# Tuning a nanobody against an ACB domain, mutation by mutation

The starting design is a 118-residue nanobody that sits against the helices of an ACB domain-containing protein from Apocrita. All structures and outcomes here are computed predictions, and none has been measured.

Target sequence: MSLDQEFEQAAEYLKSLTKRPSKDEFLELYALFKQATIGDVNTDCPALFDLKGQAKWSRWNSKKGISKDKAKESYIAYTMGLLATYK

Starting nanobody: EVQLVESGGGLVQPGGSLRLSCAASDYLFSRSTMGWYRQAPGKGREFVAAISKKSVPVYADSVKGRFTISRDNSKNTVYLQMNSLRAEDTAVYYCAALDLRGRVRLYWGQGTQVTVSS

The two are predicted to dock like this:
Amino acid sequence: MSLDQEFEQAAEYLKSLTKRPSKDEFLELYALFKQATIGDVNTDCPALFDLKGQAKWSRWNSKKGISKDKAKESYIAYTMGLLATYK
Amino acid sequence: EVQLVESGGGLVQPGGSLRLSCAASDYLFSRSTMGWYRQAPGKGREFVAAISKKSVPVYADSVKGRFTISRDNSKNTVYLQMNSLRAEDTAVYYCAALDLRGRVRLYWGQGTQVTVSS
């Protein structure tokens, strides 16, 4: 099973969680997913009134420089932590 | 069938160190993200650390900077180096394997006791 296939399986399995992740956990999942699929942040920082957008953008920006493959590995490892907490 | 075997637990004083090991079957280890969880008396099971097949680690905030997870793929073994141990680290530590191939499944070891006490 390829790294891409494992990454996709991890993302799909997270949809089956019975409890919602915390805001911080959601931001980390979001950022790793964006870094894994797009790479470095490629949009401008959102407007100041968009607090959720700024949080998401900032977390993604903090992953800048991490390769897509390393971000996929991190995402998969982070998924394991969430399974014990929320499954 | 037992596929994960933990070892290395014991009694240690605060500030001390322990190294946990978890041996897995070749088949399970090669397919899996490996991890450590712990359960203190009267508490739920808590995530400690995980490491991907390519040795990319993730840690719980409560152990960052004190614990190091590593894996040796030639020995089918994952390790947890625990430094600067505190009383609140006292728990049964479980090795776990996440297998994403086909049906996603999380496998558990039987646990090893770590007691931090003066």

Numbering is sequential along each chain, with no antibody scheme applied.

The nanobody's T33, A50 and L98 gather over a nonpolar patch formed by the target's A77, M80 and L83. Framework residues Y37, F47 and W108 extend the coverage to the target's G81 and A84. Among the binding loops, CDR2 faces two target glutamates, E6 and E73, while CDR3 reaches toward the target's Q9 and Y13.

## Design 1: T33V

Which direction does binding move with T33V?

Result: Upward, in the prediction, making this the current lead.

Both threonine and valine at this CDR1 position rest against the target's A77 and M80. The mutation trades a hydroxyl for a methyl while keeping the branched shape, which probably suits these nonpolar neighbors better.

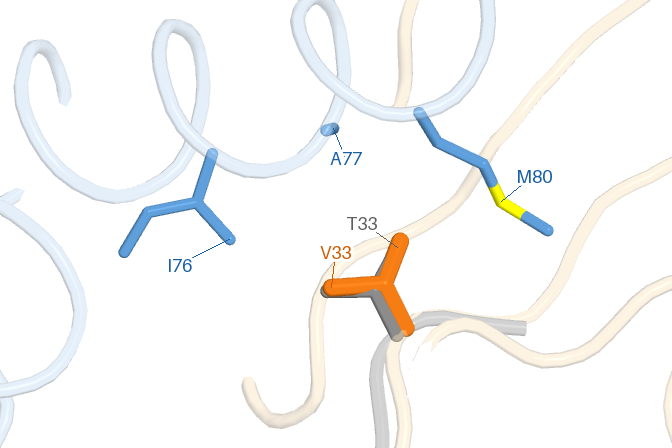
T33V, with the old side chain in gray, the new one in orange and target residues I76, A77 and M80 in blue. Each close-up shows one of several predicted models, with close polar atoms joined by dashes; a bond that most other predictions lack is treated as absent in the text.

## Design 2: K54R and L98M

What are K54R and L98M likely to do to binding?

Result: Likely enhance it. Both join the current lead.

In CDR2, K54 touches the target's E73, and arginine adds a salt bridge to it. In CDR3, M98 keeps leucine's contact with target M80 but lets go of L83. Elsewhere, the nanobody's G102 gains a backbone hydrogen bond to target Y13, and its Y37 stops packing against M80. The salt bridge plausibly helps, but neither mutation can be credited alone.

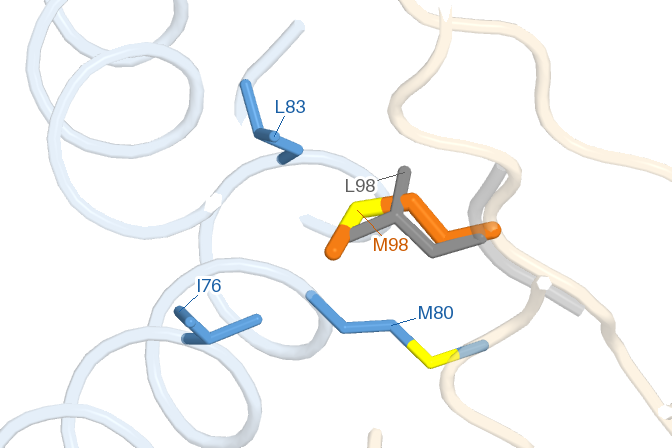
L98M beside target residues I76, M80 and L83.

## Design 3: R54Y

Does R54Y leave the target bound more firmly than the current lead does?

Result: No, far less firmly, as modelled. R54 stays.

Tyrosine still touches the target's E73 and also reaches L3, but a neutral ring cannot keep the salt bridge. Hydrogen bonds from the nanobody's S52 and G102 disappear too. Positive charge seems to matter more here than extra packing.

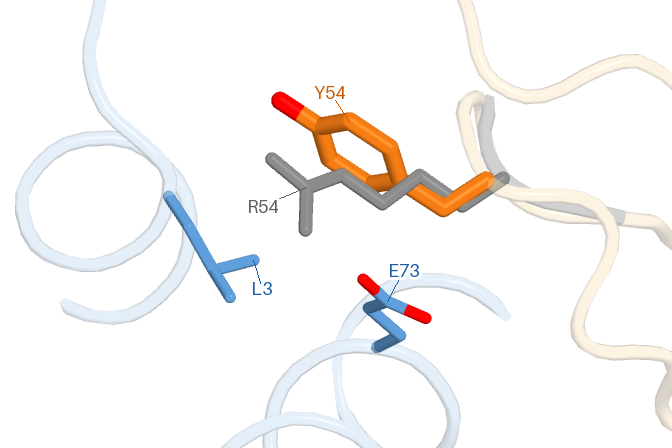
R54Y beside target residues L3 and E73.

## Design 4: M34I

Which way does binding move with M34I?

Result: Sharply downward, in the prediction, so M34 is kept.

Either side chain leaves this CDR1 residue only grazing the target's M80, although the nanobody's A50 loses contact with A77. The contacts don't explain so large a drop. Position 34 usually points into a nanobody's core, so isoleucine may disturb the loop's support.

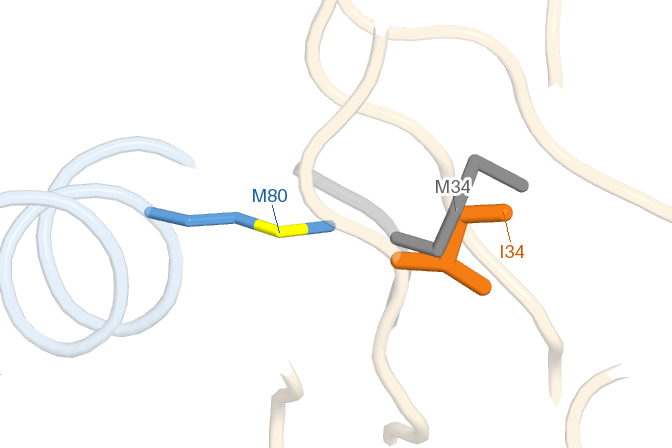
M34I with target residue M80.

## Design 5: G35N and V58L

What are G35N and V58L likely to do to binding?

Result: Likely diminish it greatly. Neither is kept.

In the current lead, G35 in CDR1 brushes the target's M80, while V58 in CDR2 lies against S74, A77 and Y78. The mutant cannot be placed reliably on the target, so its contacts are unknown. Both residues grow, and either might crowd the interface.

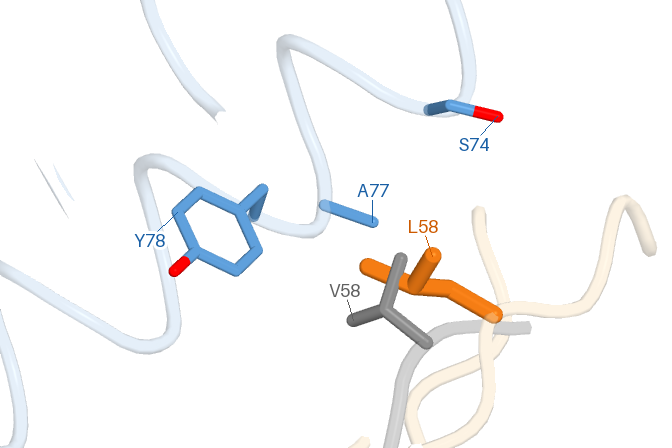
V58L with target residues S74, A77 and Y78.

## Design 6: V33M

Is the target held more firmly with V33M?

Result: No, the predicted hold is far weaker. V33 stays.

Methionine keeps valine's contacts with the target's A77 and M80 and adds I76, while the nanobody's V56 comes away from S74. The longer side chain may fit poorly in a space suited to something compact, even as it touches more of the target.

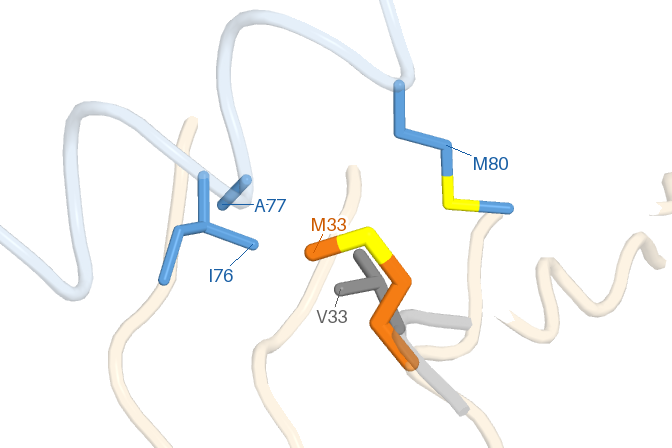
V33M beside target residues I76, A77 and M80.

## Design 7: K53N and R54A

Which direction does binding move with K53N and R54A?

Result: Steeply downward, as computed. Both are discarded.

In the current lead, K53 forms a salt bridge with the target's E6, and R54 with E73. With both CDR2 charges removed, no dependable binding arrangement emerges. Charge pairing probably helps anchor this loop, though the two mutations' effects cannot be separated.

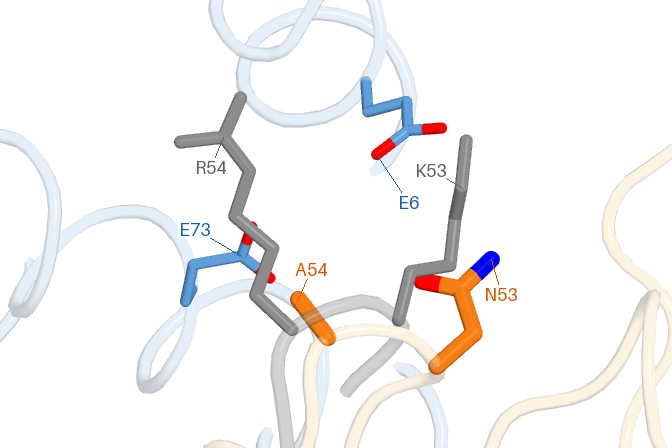
K53N and R54A with target residues E6 and E73.

## Design 8: L106P

What's L106P likely to do to binding?

Result: Likely enhance it, and it joins the current lead.

Like leucine, proline at this CDR3 position rests on the target's A84. Around it, the nanobody's Y37 gains contact with T85, F47 with Y78, and M98 with A84, while Y37 gives up its hydrogen bond to the M80 backbone. Proline restricts the loop's shape, which may help these neighbors settle onto the helix.

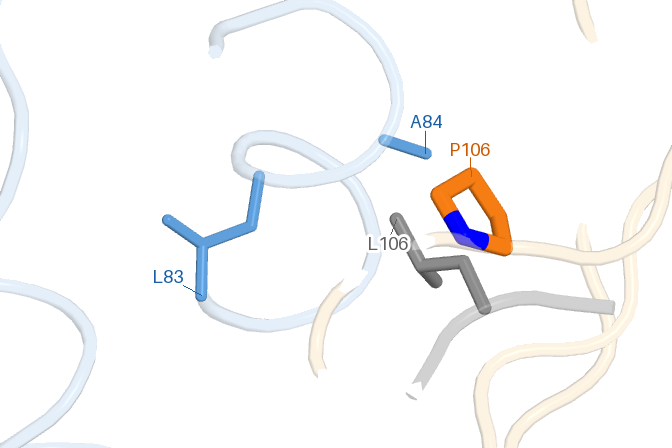
L106P beside target residues L83 and A84.

## Design 9: R101S

Does R101S leave the target bound more firmly?

Result: No, about as firmly, by prediction. The current lead keeps R101.

This CDR3 arginine leans on the target's M1, which serine scarcely reaches. M1 lies in a loop at the very start of the chain, so contact with it is probably worth little.

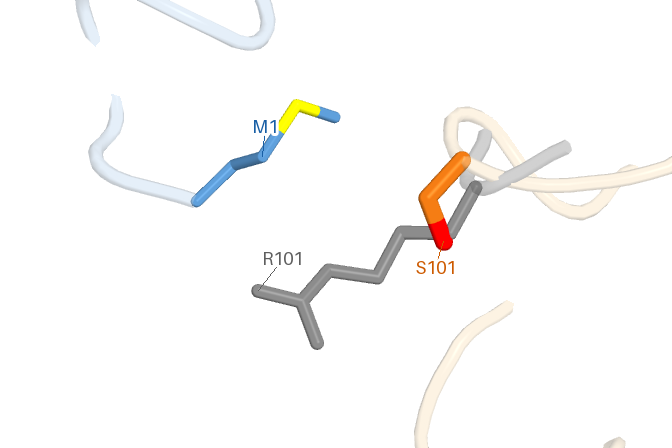
R101S with target residue M1.

## Design 10: V33T and R101G

Where does binding go with V33T and R101G?

Result: Far downward, in the model. Neither is carried forward.

T33 keeps contact with the target's M80 but loses A77, and G101 only skims M1. The nanobody's L100 picks up target A10 and Y13, but its Y37, S52 and V56 each lose packing. The drop agrees with the earlier preference for valine at 33, though glycine may also loosen CDR3.

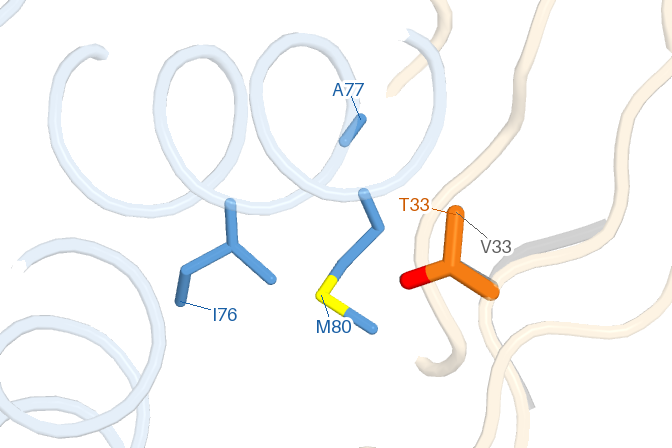
V33T beside target residues I76, A77 and M80.

## Design 11: V58F

What's V58F likely to do to binding?

Result: Likely diminish it a great deal, so V58 remains.

Valine nestles against the target's S74, A77 and Y78. Phenylalanine keeps only Y78 of these and reaches out to E28. The nanobody's F47 loses Y78 and G81, and its Y37 loses T85, suggesting that the bulky ring pushes the neighboring framework off the helix.

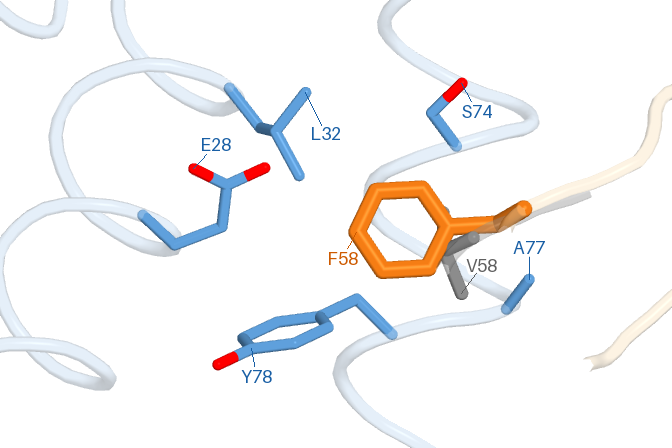
V58F among target residues E28, L32, S74, A77 and Y78.

## Design 12: V33R

Does V33R give a firmer grip than the current lead has?

Result: No, the predicted grip is weaker. V33 stays.

Arginine leaves the target's A77 and M80 to touch I76 and form salt bridges with E6 and E73. The nanobody shifts, and its Y37 slides from G81, A84 and T85 toward A77 and M80. The new charge pairs apparently fail to repay the loss of the original fit.

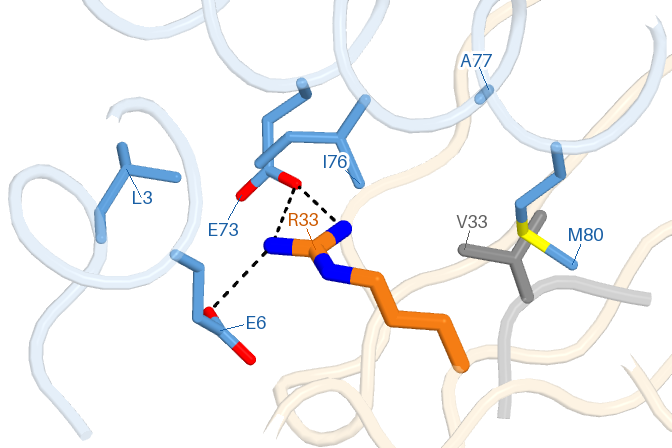
V33R among target residues E6, E73, I76, A77 and M80.

## Design 13: R54L

Which direction does binding move with R54L?

Result: Sharply downward, by prediction. R54 is retained.

In the current lead, R54 now bridges to both E6 and E73 on the target. Leucine touches E73 but can pair with neither charge. The nanobody's K53 gains packing against E6, while its Y37 and F47 lose some of theirs. As with tyrosine, the missing charge is the likely cause.

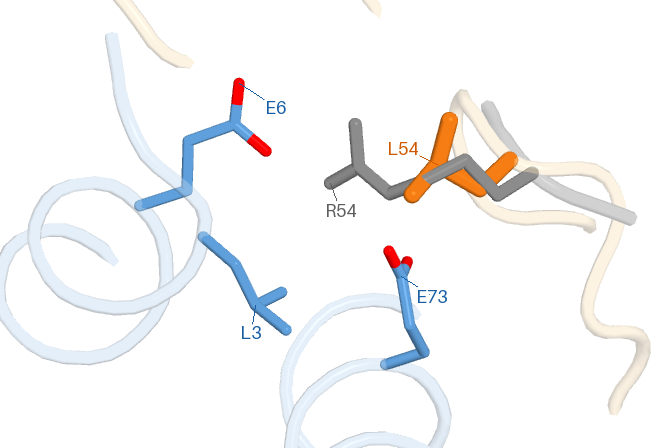
R54L beside target residues L3, E6 and E73.

## Design 14: A50V and S52R

What are A50V and S52R likely to do to binding?

Result: Likely weaken it severely. Both are dropped.

These small CDR2 residues sit close to the target, A50 against A77 and S52 hydrogen-bonded to E73. The mutant has no trustworthy modelled position. Added bulk or loss of the serine's hydrogen bond could be responsible, so extra positive charge near E73 is no guarantee of a gain.

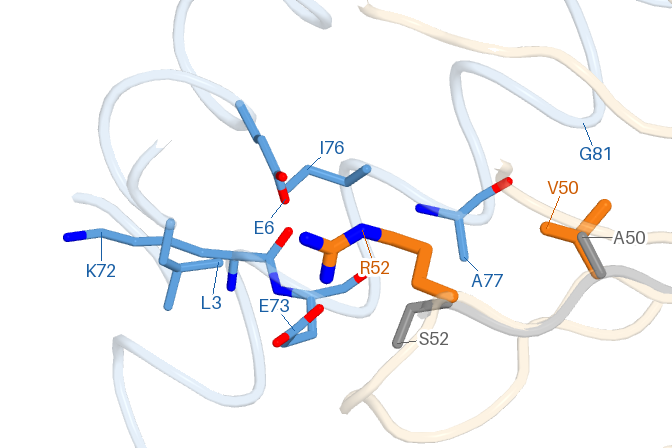
A50V and S52R laid onto the earlier design's pose, with target residues including E6, E73, I76 and A77.

## Design 15: D99P

Is the target bound more firmly with D99P?

Result: Yes, more firmly, as modelled. This becomes the current lead.

D99 in CDR3 makes no consistent contact, and proline only grazes the target's Y13 and M80. Elsewhere, the nanobody's V33 gains packing with I76 and K53 with E6, while V56 loses S74. The benefit is probably indirect, perhaps from stiffening the loop or removing a negative charge near an acidic surface.

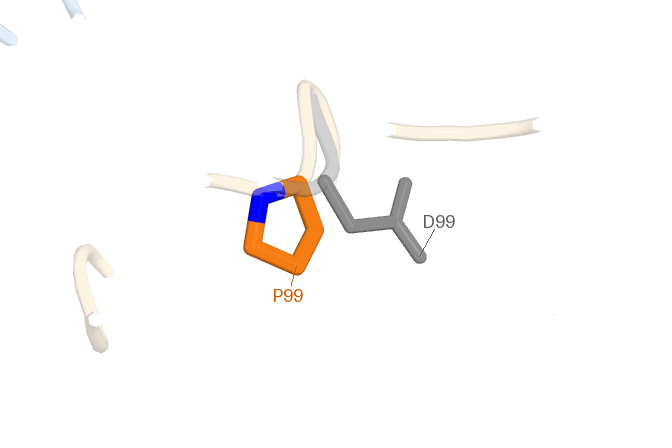
D99P, with no target residue close enough to be drawn.

## Design 16: R101S

What's R101S likely to do to binding with P99 in place?

Result: Likely next to nothing, so R101 stays.

R101 now makes a backbone hydrogen bond with the target's Y13, and serine preserves it, which may explain the indifference. The nanobody's V104 gains contact with L83, to no evident benefit.

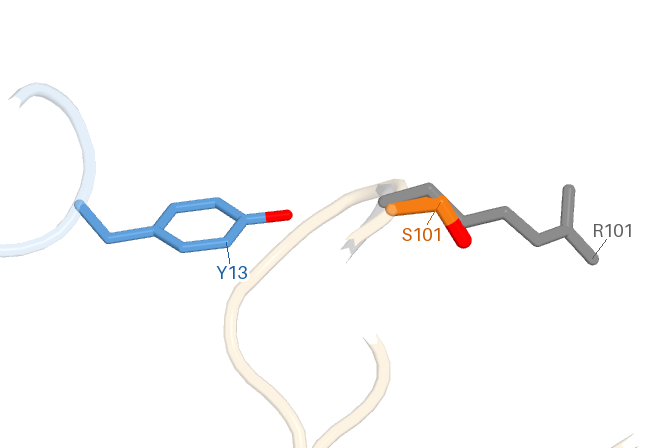
R101S with target residue Y13.

## Design 17: R101H

Does R101H leave the target bound more firmly than the current lead does?

Result: No, predicted binding is about the same, and R101 is kept.

Histidine retains the backbone hydrogen bond with the target's Y13 and adds contact with M1. Once again, touching M1 seems to count for little.

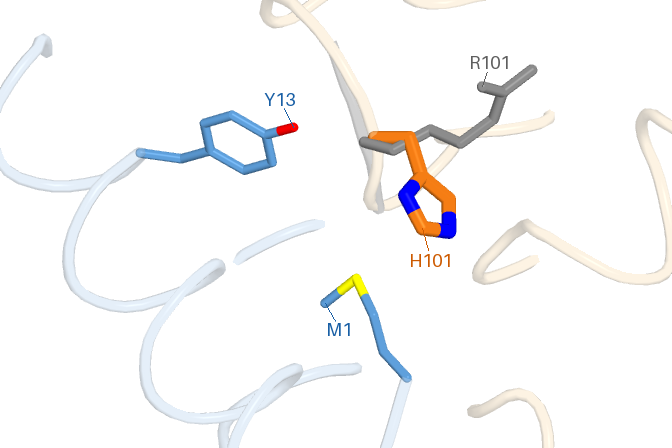
R101H beside target residues M1 and Y13.

## The final design: T33V, K54R, L98M, D99P and L106P

Design 15 is the best overall, with predicted binding far better than the starting nanobody's.

Final sequence: EVQLVESGGGLVQPGGSLRLSCAASDYLFSRSVMGWYRQAPGKGREFVAAISKRSVPVYADSVKGRFTISRDNSKNTVYLQMNSLRAEDTAVYYCAAMPLRGRVRPYWGQGTQVTVSS

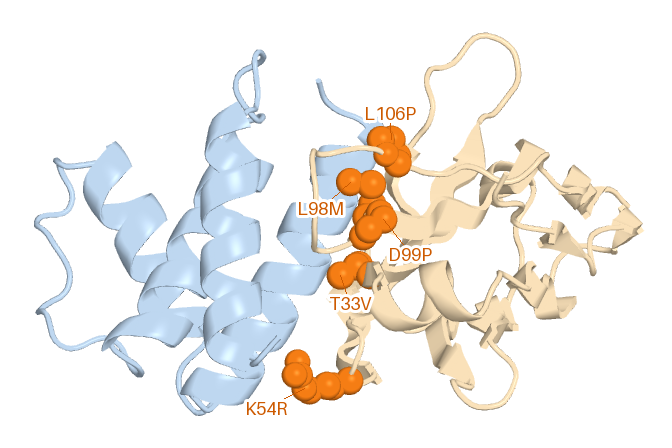
The whole final complex, with the target in pale blue, the nanobody in pale orange and side chains that differ from the start as orange spheres.

## What this target wants from a binder

The predictions favor close, largely nonpolar coverage of the target helix from I76 to T85. At nanobody position 33, compact valine beats threonine, methionine and arginine. V58 covers the target's A77 and Y78, while the nanobody's Y37, F47, M98 and W108 cover the stretch from M80 onward.

They also favor positive charge facing the target's E6 and E73, supplied by the nanobody's K53 and R54 and supported by a hydrogen bond from S52. In CDR3, prolines at 99 and 106 each improve predicted binding, probably by shaping the loop. Backbone hydrogen bonds hold the target's Y13, and arginine, serine and histidine serve about equally at nanobody position 101.

The changes to avoid, on these predictions, are a neutral residue at 54, a long side chain at 33, phenylalanine at 58 and isoleucine at 34. Enlarging G35, A50 or S52 also looks risky, though those mutations appear only in pairs.